# Reading the interface between a minibinder and a serine hydrolase

The target is a serine hydrolase from Nonomuraea fuscirosea, possibly one domain of the full protein.

Target sequence: MVKDLATGRVYRYHASERMITASTAKVQILMALLLRTPWKKVPAEVKRDAERMIRYSDNHAADRLWTRIGGAEGFNRAGRRLGLKHTVGVPGQCVDLYCWGITRTSVDDQVRLMTALVSGKSPLRAGDRAHVRRLMGAVVDGQNWGVSAAACDGERVALKNGWLKRVSTKRWATISVGLIRDGDGRDYALAVLTEGSSEVEAGIATVEGVVERIMRDFRDCRA

Starting minibinder, 64 residues: SRNETEKELEEFVRLGKEKVRRYLEEHPEAREKKIIIVFVLFLGEEQQFVLNVVTGEYEIFRIF

Modelled complex:
Amino acid sequence: MVKDLATGRVYRYHASERMITASTAKVQILMALLLRTPWKKVPAEVKRDAERMIRYSDNHAADRLWTRIGGAEGFNRAGRRLGLKHTVGVPGQCVDLYCWGITRTSVDDQVRLMTALVSGKSPLRAGDRAHVRRLMGAVVDGQNWGVSAAACDGERVALKNGWLKRVSTKRWATISVGLIRDGDGRDYALAVLTEGSSEVEAGIATVEGVVERIMRDFRDCRA
Amino acid sequence: SRNETEKELEEFVRLGKEKVRRYLEEHPEAREKKIIIVFVLFLGEEQQFVLNVVTGEYEIFRIF
Repeated sequence: MVKDLATGRVYRYHASERMITASTAKVQILMALLLRTPWKKVPAEVKRDAERMIRYSDNHAADRLWTRIGGAEGFNRAGRRLGLKHTVGVPGQCVDLYCWGITRTSVDDQVRLMTALVSGKSPLRAGDRAHVRRLMGAVVDGQNWGVSAAACDGERVALKNGWLKRVSTKRWATISVGLIRDGDGRDYALAVLTEGSSEVEAGIATVEGVVERIMRDFRDCRA
Repeated sequence: SRNETEKELEEFVRLGKEKVRRYLEEHPEAREKKIIIVFVLFLGEEQQFVLNVVTGEYEIFRIF
């Protein structure tokens, strides 16, 4: 799914299907935290966890923040405040670690989540939205693939990726969610998921090819 | 690579089901949730075991 946030022009394909988020849920965890506590008032240790969770996709930092927001209940409450319609935290009793990783969502909802990071109608404060985008623009090398492949030179990217392996089938799902801001300040929200790849690299290549092709229908790269 | 992978999966499933059983002994009210999710460290890998305690169906994920 790709949406031009200035005009509302959209490309959708299977956009309401429910799917597992993997590490892309970490963006909503951070937004849930900031709905309760402005960034300026977040304790320094929690700020370090937020940075690790977004920039490095640190799973233990995500567990600590998941607990801090009130687990699935807090995650779902934040989703309702953000206008999400297909995003549900753990569908049962999660006992241990990484409970956020099996969150269900849709690409429609991931674009709604990205819209809430730029829209003045967002329940998040402008400074907090800017901070989330800043962290998503600083994802470490090796994890900054996906929607970034559609960016022209000089365009700004904010992204969060996720991937998971279904151990019984040895098949991969790969997910990329983000924002591209062009030189004119126009924002594009993107969310792409692929499933069934035998190798994670094939899934990544598919995601990147899809976003590159779709974005050419929205604008040409002109440096 | 052949039947060895299948034996490893069977052992993982056994460990996951055992962990769910222990949890339900301590928290019998959780049985009403129908789906119990536990983490299992197996062969040095962190993996999630998702069990439907009504049907016995399961899934195993490695999340990144």

The target site includes a loop and helix spanning Val90 to Ile102, a strand and loop spanning Gly162 to Ser168, and neighbours such as Ala22, Ser23, Lys170 and Trp172.

All structures and binding changes here are computed, not measured in the lab. Each mutant is made from and compared with the reference, the best design so far. Mutations always refer to the binder.

## Glutamate 46 to asparagine, arginine 62 to glutamine

Is this mutant a tighter or a looser binder than the starting design?

Prediction: Looser.

The mutations remove a negative charge from strand 2 and a positive one from strand 3. Neither design can be placed reliably on the target, so contacts cannot explain the decline. The start remains the reference.

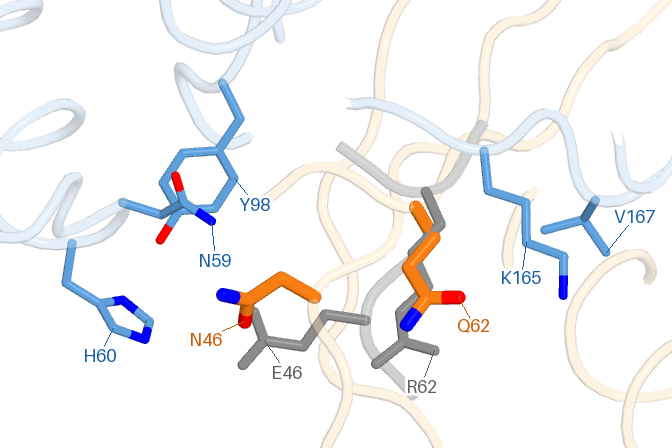
Glutamate 46 to asparagine and arginine 62 to glutamine, with old side chains gray, new ones orange, and target residues including Tyr98 and Lys165 blue. Each close-up shows one of several predicted models, with close polar atoms joined by dashes; the text follows the consensus of the predictions, so the two can differ.

## Isoleucine 60 to leucine, isoleucine 63 to methionine

Is this mutant worth pursuing for binding?

Prediction: Not for binding; it is about unchanged.

Both strand 3 positions stay hydrophobic while changing shape. How the binder sits remains uncertain, and neither mutation is kept.

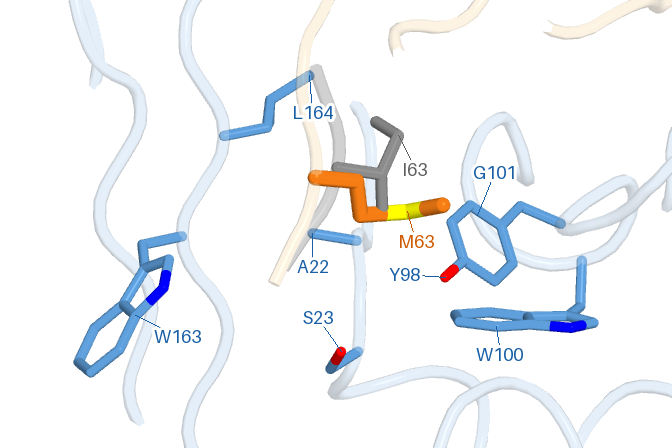
Isoleucine 63 to methionine, with target residues including Ala22, Trp100 and Leu164.

## Glutamate 4 to leucine

Should this mutant be considered a downgrade from the reference?

Prediction: No, an upgrade.

The binder now has a credible placement, with Leu4 in its opening loop resting against target Val167. A hydrophobic side chain plausibly suits that valine better than a carboxylate, which prefers water. This mutant becomes the reference.

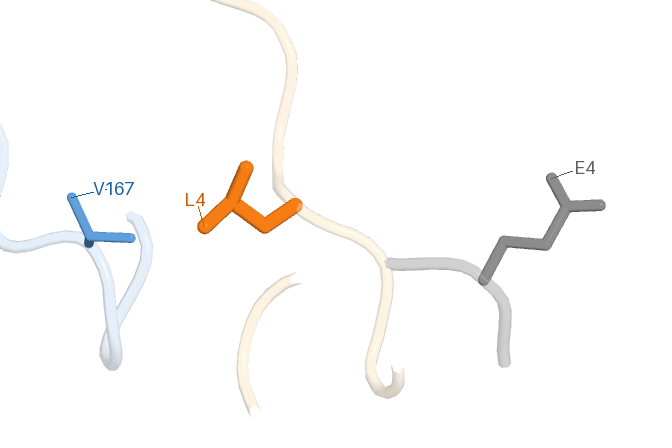
Glutamate 4 to leucine beside target Val167, with the old binder laid onto the new pose.

## Arginine 62 to glutamine

Is this mutation by itself likely to reinforce the interaction?

Prediction: No, it likely leaves it as is.

Either residue in strand 3 forms a backbone-to-backbone hydrogen bond with target Lys165, which needs no particular side chain. Glutamine also meets target Val167, without evident benefit. The reference keeps Arg62.

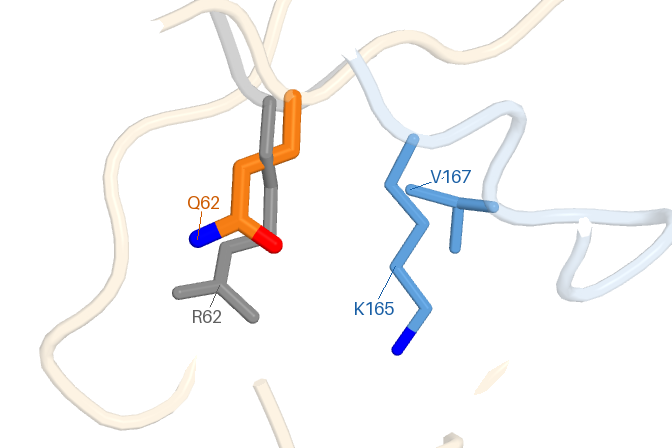
Arginine 62 to glutamine, with target Lys165 and Val167.

## Phenylalanine 39 to asparagine, arginine 62 to glutamine

If the budget covers only mutants that improve binding, does this one qualify?

Prediction: It qualifies; binding goes up.

In strand 1, binder Phe39 lies against target Asp96, Leu97 and Tyr98. Asparagine retains only the packing and backbone hydrogen bond with Asp96, while binder Gln62 preserves the bond to target Lys165. Since glutamine alone is neutral, the gain probably comes from asparagine or the combination, though the contacts do not explain it. Both are carried forward.

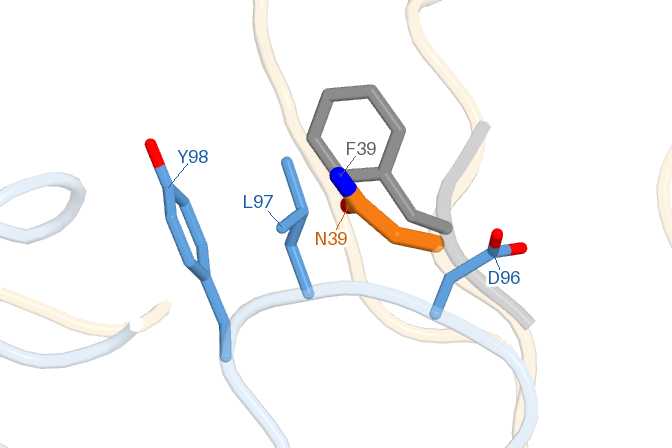
Phenylalanine 39 to asparagine, with target Asp96, Leu97 and Tyr98.

## Tyrosine 23 to aspartate

Is this mutation favourable or unfavourable for binding?

Prediction: Unfavourable.

From helix 1, binder Tyr23 covers target Gln93 and Val95, whereas the short, charged aspartate reaches only Val95. Binder Asn39 also loses its backbone bond to target Asp96. Poorer coverage of this loop seems to outweigh new contacts elsewhere, and Tyr23 stays.

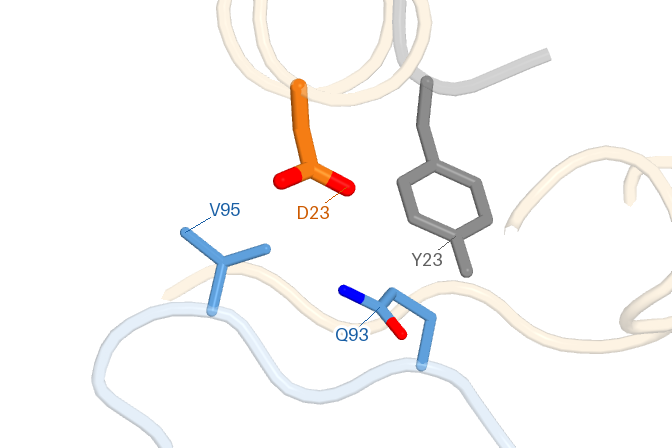
Tyrosine 23 to aspartate, with target Gln93 and Val95.

## Leucine 9 to isoleucine, glutamine 48 to leucine

Relative to the reference, does this mutant bind more tightly or more loosely?

Prediction: More tightly.

In strand 2, binder Gln48 touches target Tyr98 and hydrogen-bonds to the backbone of Leu97 and Tyr98. Leucine gives up those bonds but packs against both target Tyr98 and Ile102. In helix 1, binder Ile9 grazes target Val167, where leucine has no lasting contact. Added hydrophobic burial may help, but neither mutation can be credited separately. Both enter the reference.

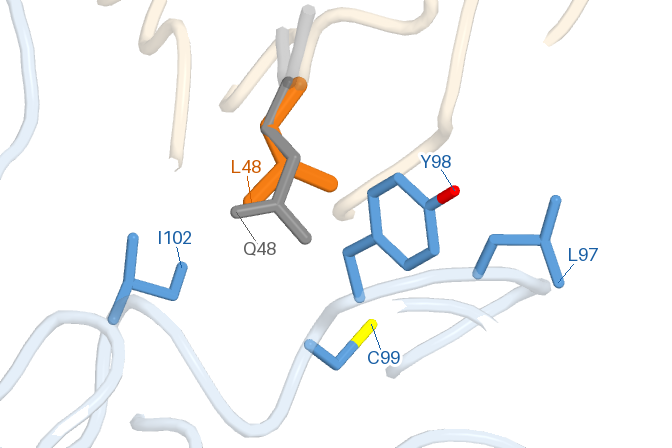
Glutamine 48 to leucine, with target Leu97, Tyr98, Cys99 and Ile102.

## Lysine 33 to leucine, isoleucine 63 to tyrosine

Does this mutant merit pursuing as a binder?

Prediction: No, it binds far worse.

Binder Ile63 sits against target Trp100 and Gly101, while tyrosine only brushes target Leu164. In helix 2, binder position 33 keeps target Gln93 but loses Gly92, and binder Tyr23, Ala30 and Ile36 lose interactions with that glutamine. The bulky ring may fit poorly, although either mutation could be responsible. Both are dropped.

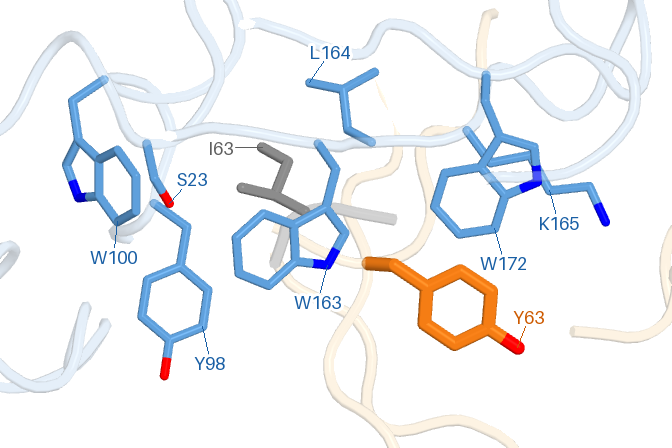
Isoleucine 63 to tyrosine, with target residues including Trp100, Trp163 and Leu164.

## Glutamate 46 to asparagine, phenylalanine 64 to histidine

Is this mutant a step down from the reference?

Prediction: No, essentially a lateral move.

Binder position 46 loses hydrogen bonds to target His60 and Tyr98 but still touches the tyrosine. Binder His64, like phenylalanine, lays a ring against target Trp163 and Trp172, and adds a backbone-to-backbone bond with target Ser23. The effects may be small or may cancel. Neither mutation is kept.

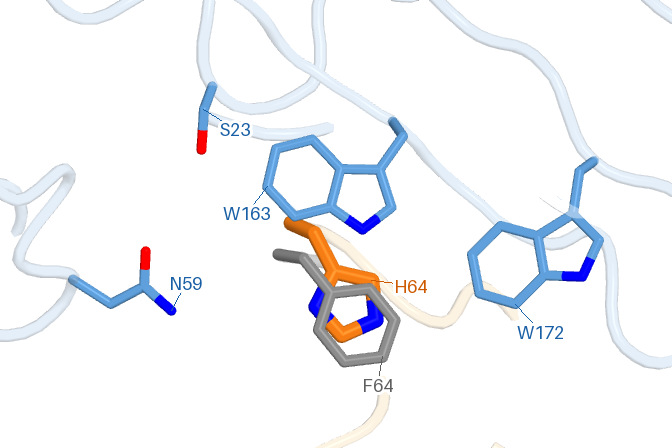
Phenylalanine 64 to histidine, with target Ser23, Asn59, Trp163 and Trp172.

## Asparagine 39 to phenylalanine

Is restoring phenylalanine likely to strengthen the interaction?

Prediction: No, it likely stays as it is.

In this reference, binder Asn39 touches target Leu97. Phenylalanine spreads over target Asp96 and Tyr98 too, and both residues make the backbone bond to Asp96. Meanwhile, binder Ile63 exchanges target Trp100 and Gly101 for Tyr98. Any advantage of asparagine apparently depends on the surrounding sequence. Asn39 stays.

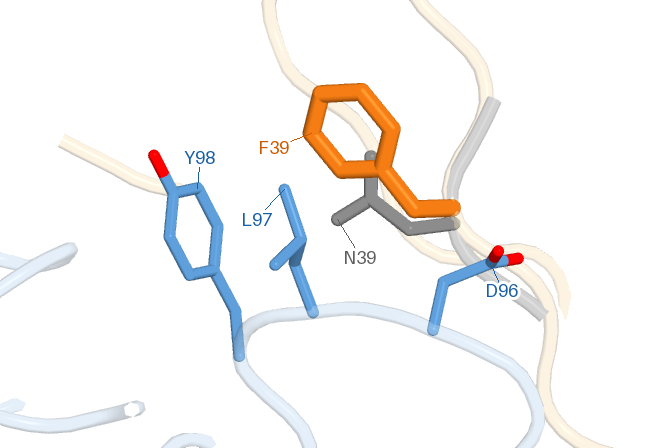
Asparagine 39 to phenylalanine, with target Asp96, Leu97 and Tyr98.

## Phenylalanine 12 to leucine

With funds only for improved binders, does this mutant make the cut?

Prediction: It does; binding rises.

Neither residue at this helix 1 position contacts the target consistently. Elsewhere, binder Glu6 gains a salt bridge with target Lys170 and binder Ile37 reaches target Gly92, while some other contacts with Gly92 and Gln93 disappear. The effect is probably indirect, perhaps through how the helix settles within the binder. This mutant becomes the reference.

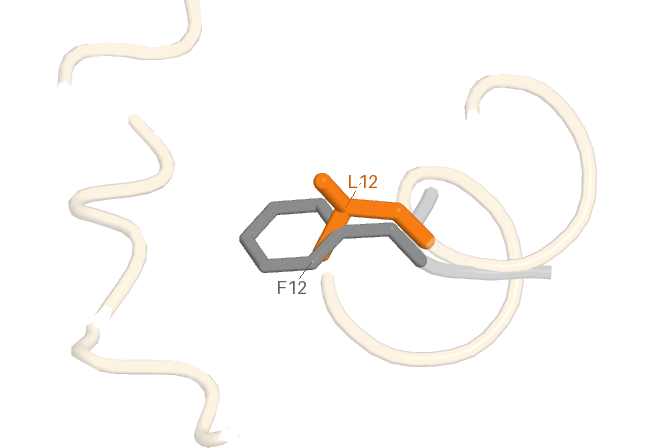
Phenylalanine 12 to leucine, with no target residue near enough to draw.

## Isoleucine 37 to valine

Does this mutation help or hinder binding?

Prediction: Neither; it looks neutral.

One carbon shorter, valine loses target Gly92 but maintains strand 1's backbone bonds with target Gln93 and Val95 and its packing against Cys99 and Ile102. Either branched side chain seems sufficient. The reference keeps Ile37.

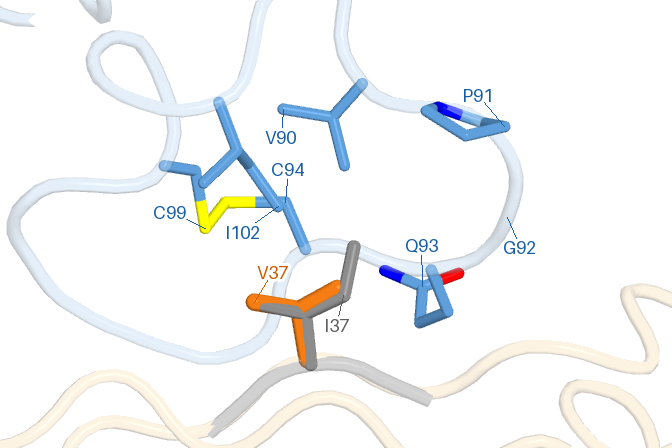
Isoleucine 37 to valine, with target residues including Gly92, Cys99 and Ile102.

## Asparagine 39 to phenylalanine, with Leu12 present

Is this mutant tighter or looser than the current reference?

Prediction: Neither; affinity roughly matches the reference.

The ring again extends the packing from target Leu97 to Asp96 and Tyr98 and retains the backbone bond. Other contacts shift both ways: binder Ser1 gains a hydrogen bond to target Lys165, while binder Ile63 loses target Ala22 and Asn59. Broader contact does not guarantee better predicted binding, and Asn39 remains.

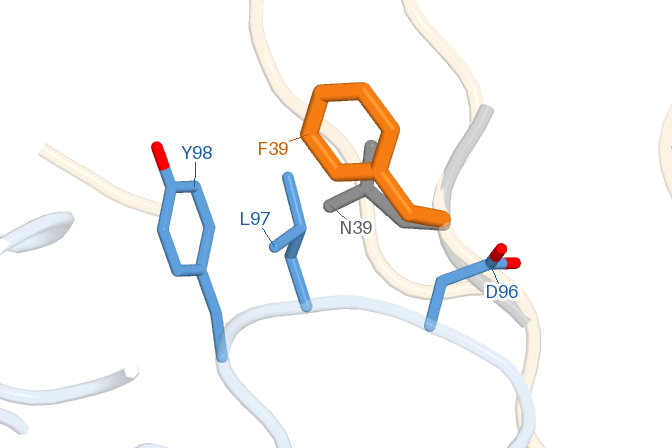
Asparagine 39 to phenylalanine, beside target Asp96, Leu97 and Tyr98.

## Glutamine 62 to leucine, phenylalanine 64 to leucine

Is this pair worth following up for binding?

Prediction: No, it binds worse.

Binder position 62 keeps its backbone bond with target Lys165 but leaves Val167. Binder Leu64 still meets target Trp163 and Trp172, yet loses the backbone bond to target Ser23. A flat ring may seat the chain's end better, though the two mutations cannot be separated here. Neither is kept.

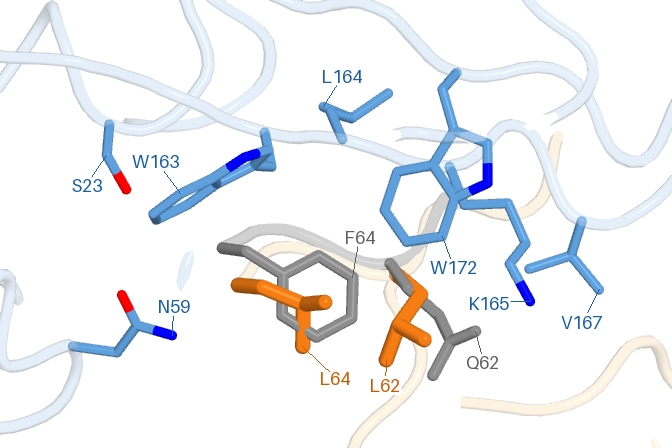
Glutamine 62 to leucine and phenylalanine 64 to leucine, with target residues including Ser23, Trp163, Lys165 and Trp172.

## Asparagine 3 to glutamate

Does this mutant count as a downgrade?

Prediction: Yes, a downgrade.

In the opening loop, binder Asn3 hydrogen-bonds to target Lys165 and touches Lys170. Glutamate trades that bond for a salt bridge with Lys170, which binder Glu6 in turn loses. Binder Arg2 and Leu4 also let go of target Lys165 and Val167, respectively. The new charge pair may draw the loop out of place. Asn3 stays.

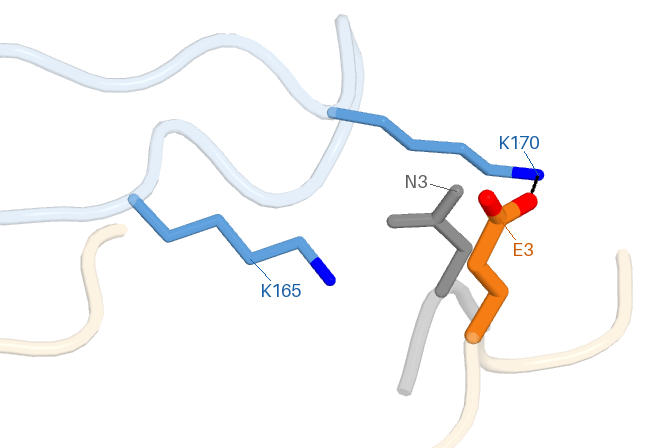
Asparagine 3 to glutamate, with target Lys165 and Lys170.

## Leucine 4 to glycine

Is the interaction likely to be reinforced by this mutation?

Prediction: No, it is likely to be severely undermined.

Glycine loses leucine's contact with target Val167, and binder Arg2 and Asn3 lose their bonds to target Lys165. Removing a hydrophobic anchor while adding flexibility probably loosens the loop, consistent with leucine's advantage over glutamate. Leu4 is retained.

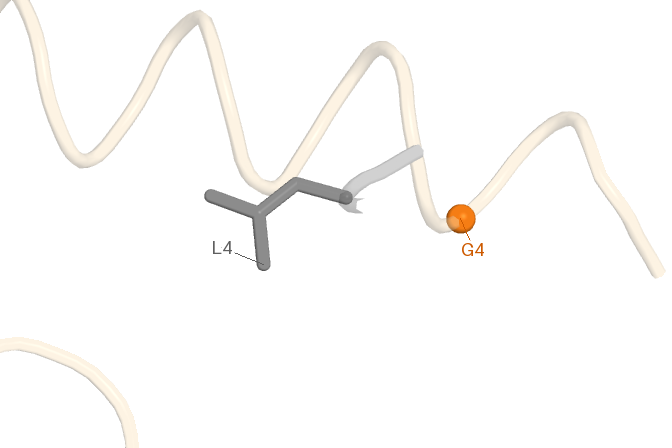
Leucine 4 to glycine, with the old binder laid onto the new pose and no target residue near enough to draw.

## Isoleucine 63 to tryptophan

On a budget reserved for better binders, does this mutant qualify?

Prediction: It doesn't; binding goes down.

Tryptophan keeps isoleucine's contacts with target Ala22, Trp100, Gly101 and Leu164 and adds Tyr98. However, its backbone bond to target Asn59 disappears, as does the one from binder Phe64 to target Ser23. The large ring may displace the end of strand 3. The reference is unchanged.

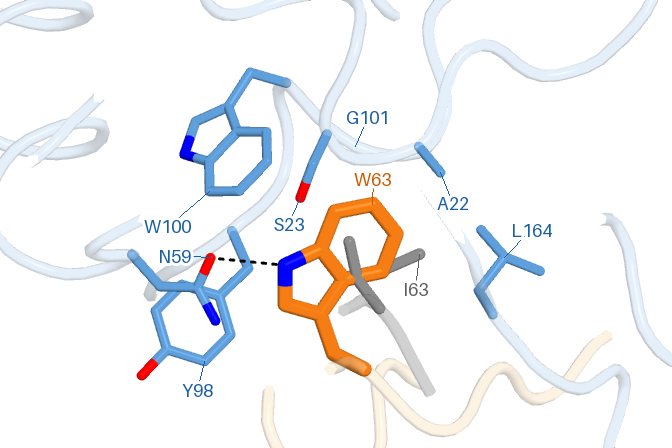
Isoleucine 63 to tryptophan, with target residues including Ser23, Asn59, Tyr98 and Trp100.

## What this target wants from a binder

The best design is predicted to bind far better than the start, with a confidently modelled interface. It carries glutamate 4 to leucine, leucine 9 to isoleucine, phenylalanine 12 to leucine, phenylalanine 39 to asparagine, glutamine 48 to leucine and arginine 62 to glutamine.

Final sequence: SRNLTEKEIEELVRLGKEKVRRYLEEHPEAREKKIIIVNVLFLGEEQLFVLNVVTGEYEIFQIF

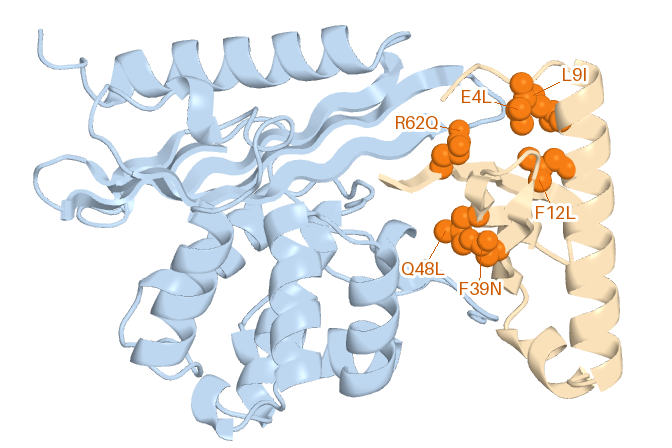
The final complex, with the target pale blue, the binder pale orange and side chains that differ from the start as orange spheres.

The predictions favour backbone pairing along two stretches. Binder Ile35, Ile37 and Asn39 bond to target Gln93, Val95 and Asp96, while binder Ile60, Gln62 and Phe64 pair with target Val167, Lys165 and Trp163. Hydrophobic side chains fill in between, with binder Ile37, Leu48 and Phe61 all meeting target Ile102. Binder Glu6, Lys19 and Glu59 add salt bridges to target Lys170, Asp96 and Arg166, though their value is untested.

On the binder, the clearest predicted preferences are hydrophobic leucine at 4, neutral, hydrogen-bonding asparagine at 3, leucine over phenylalanine at 12, aromatic tyrosine at 23 and compact isoleucine at 63. Support for leucine at 48 and a ring at 64 comes only from paired mutations. Positions 37, 39 and 62 tolerate some change, perhaps because their backbone bonds persist.

The predictions argue against glycine or glutamate at binder position 4, glutamate at 3, aspartate at 23 and large aromatic side chains at 63.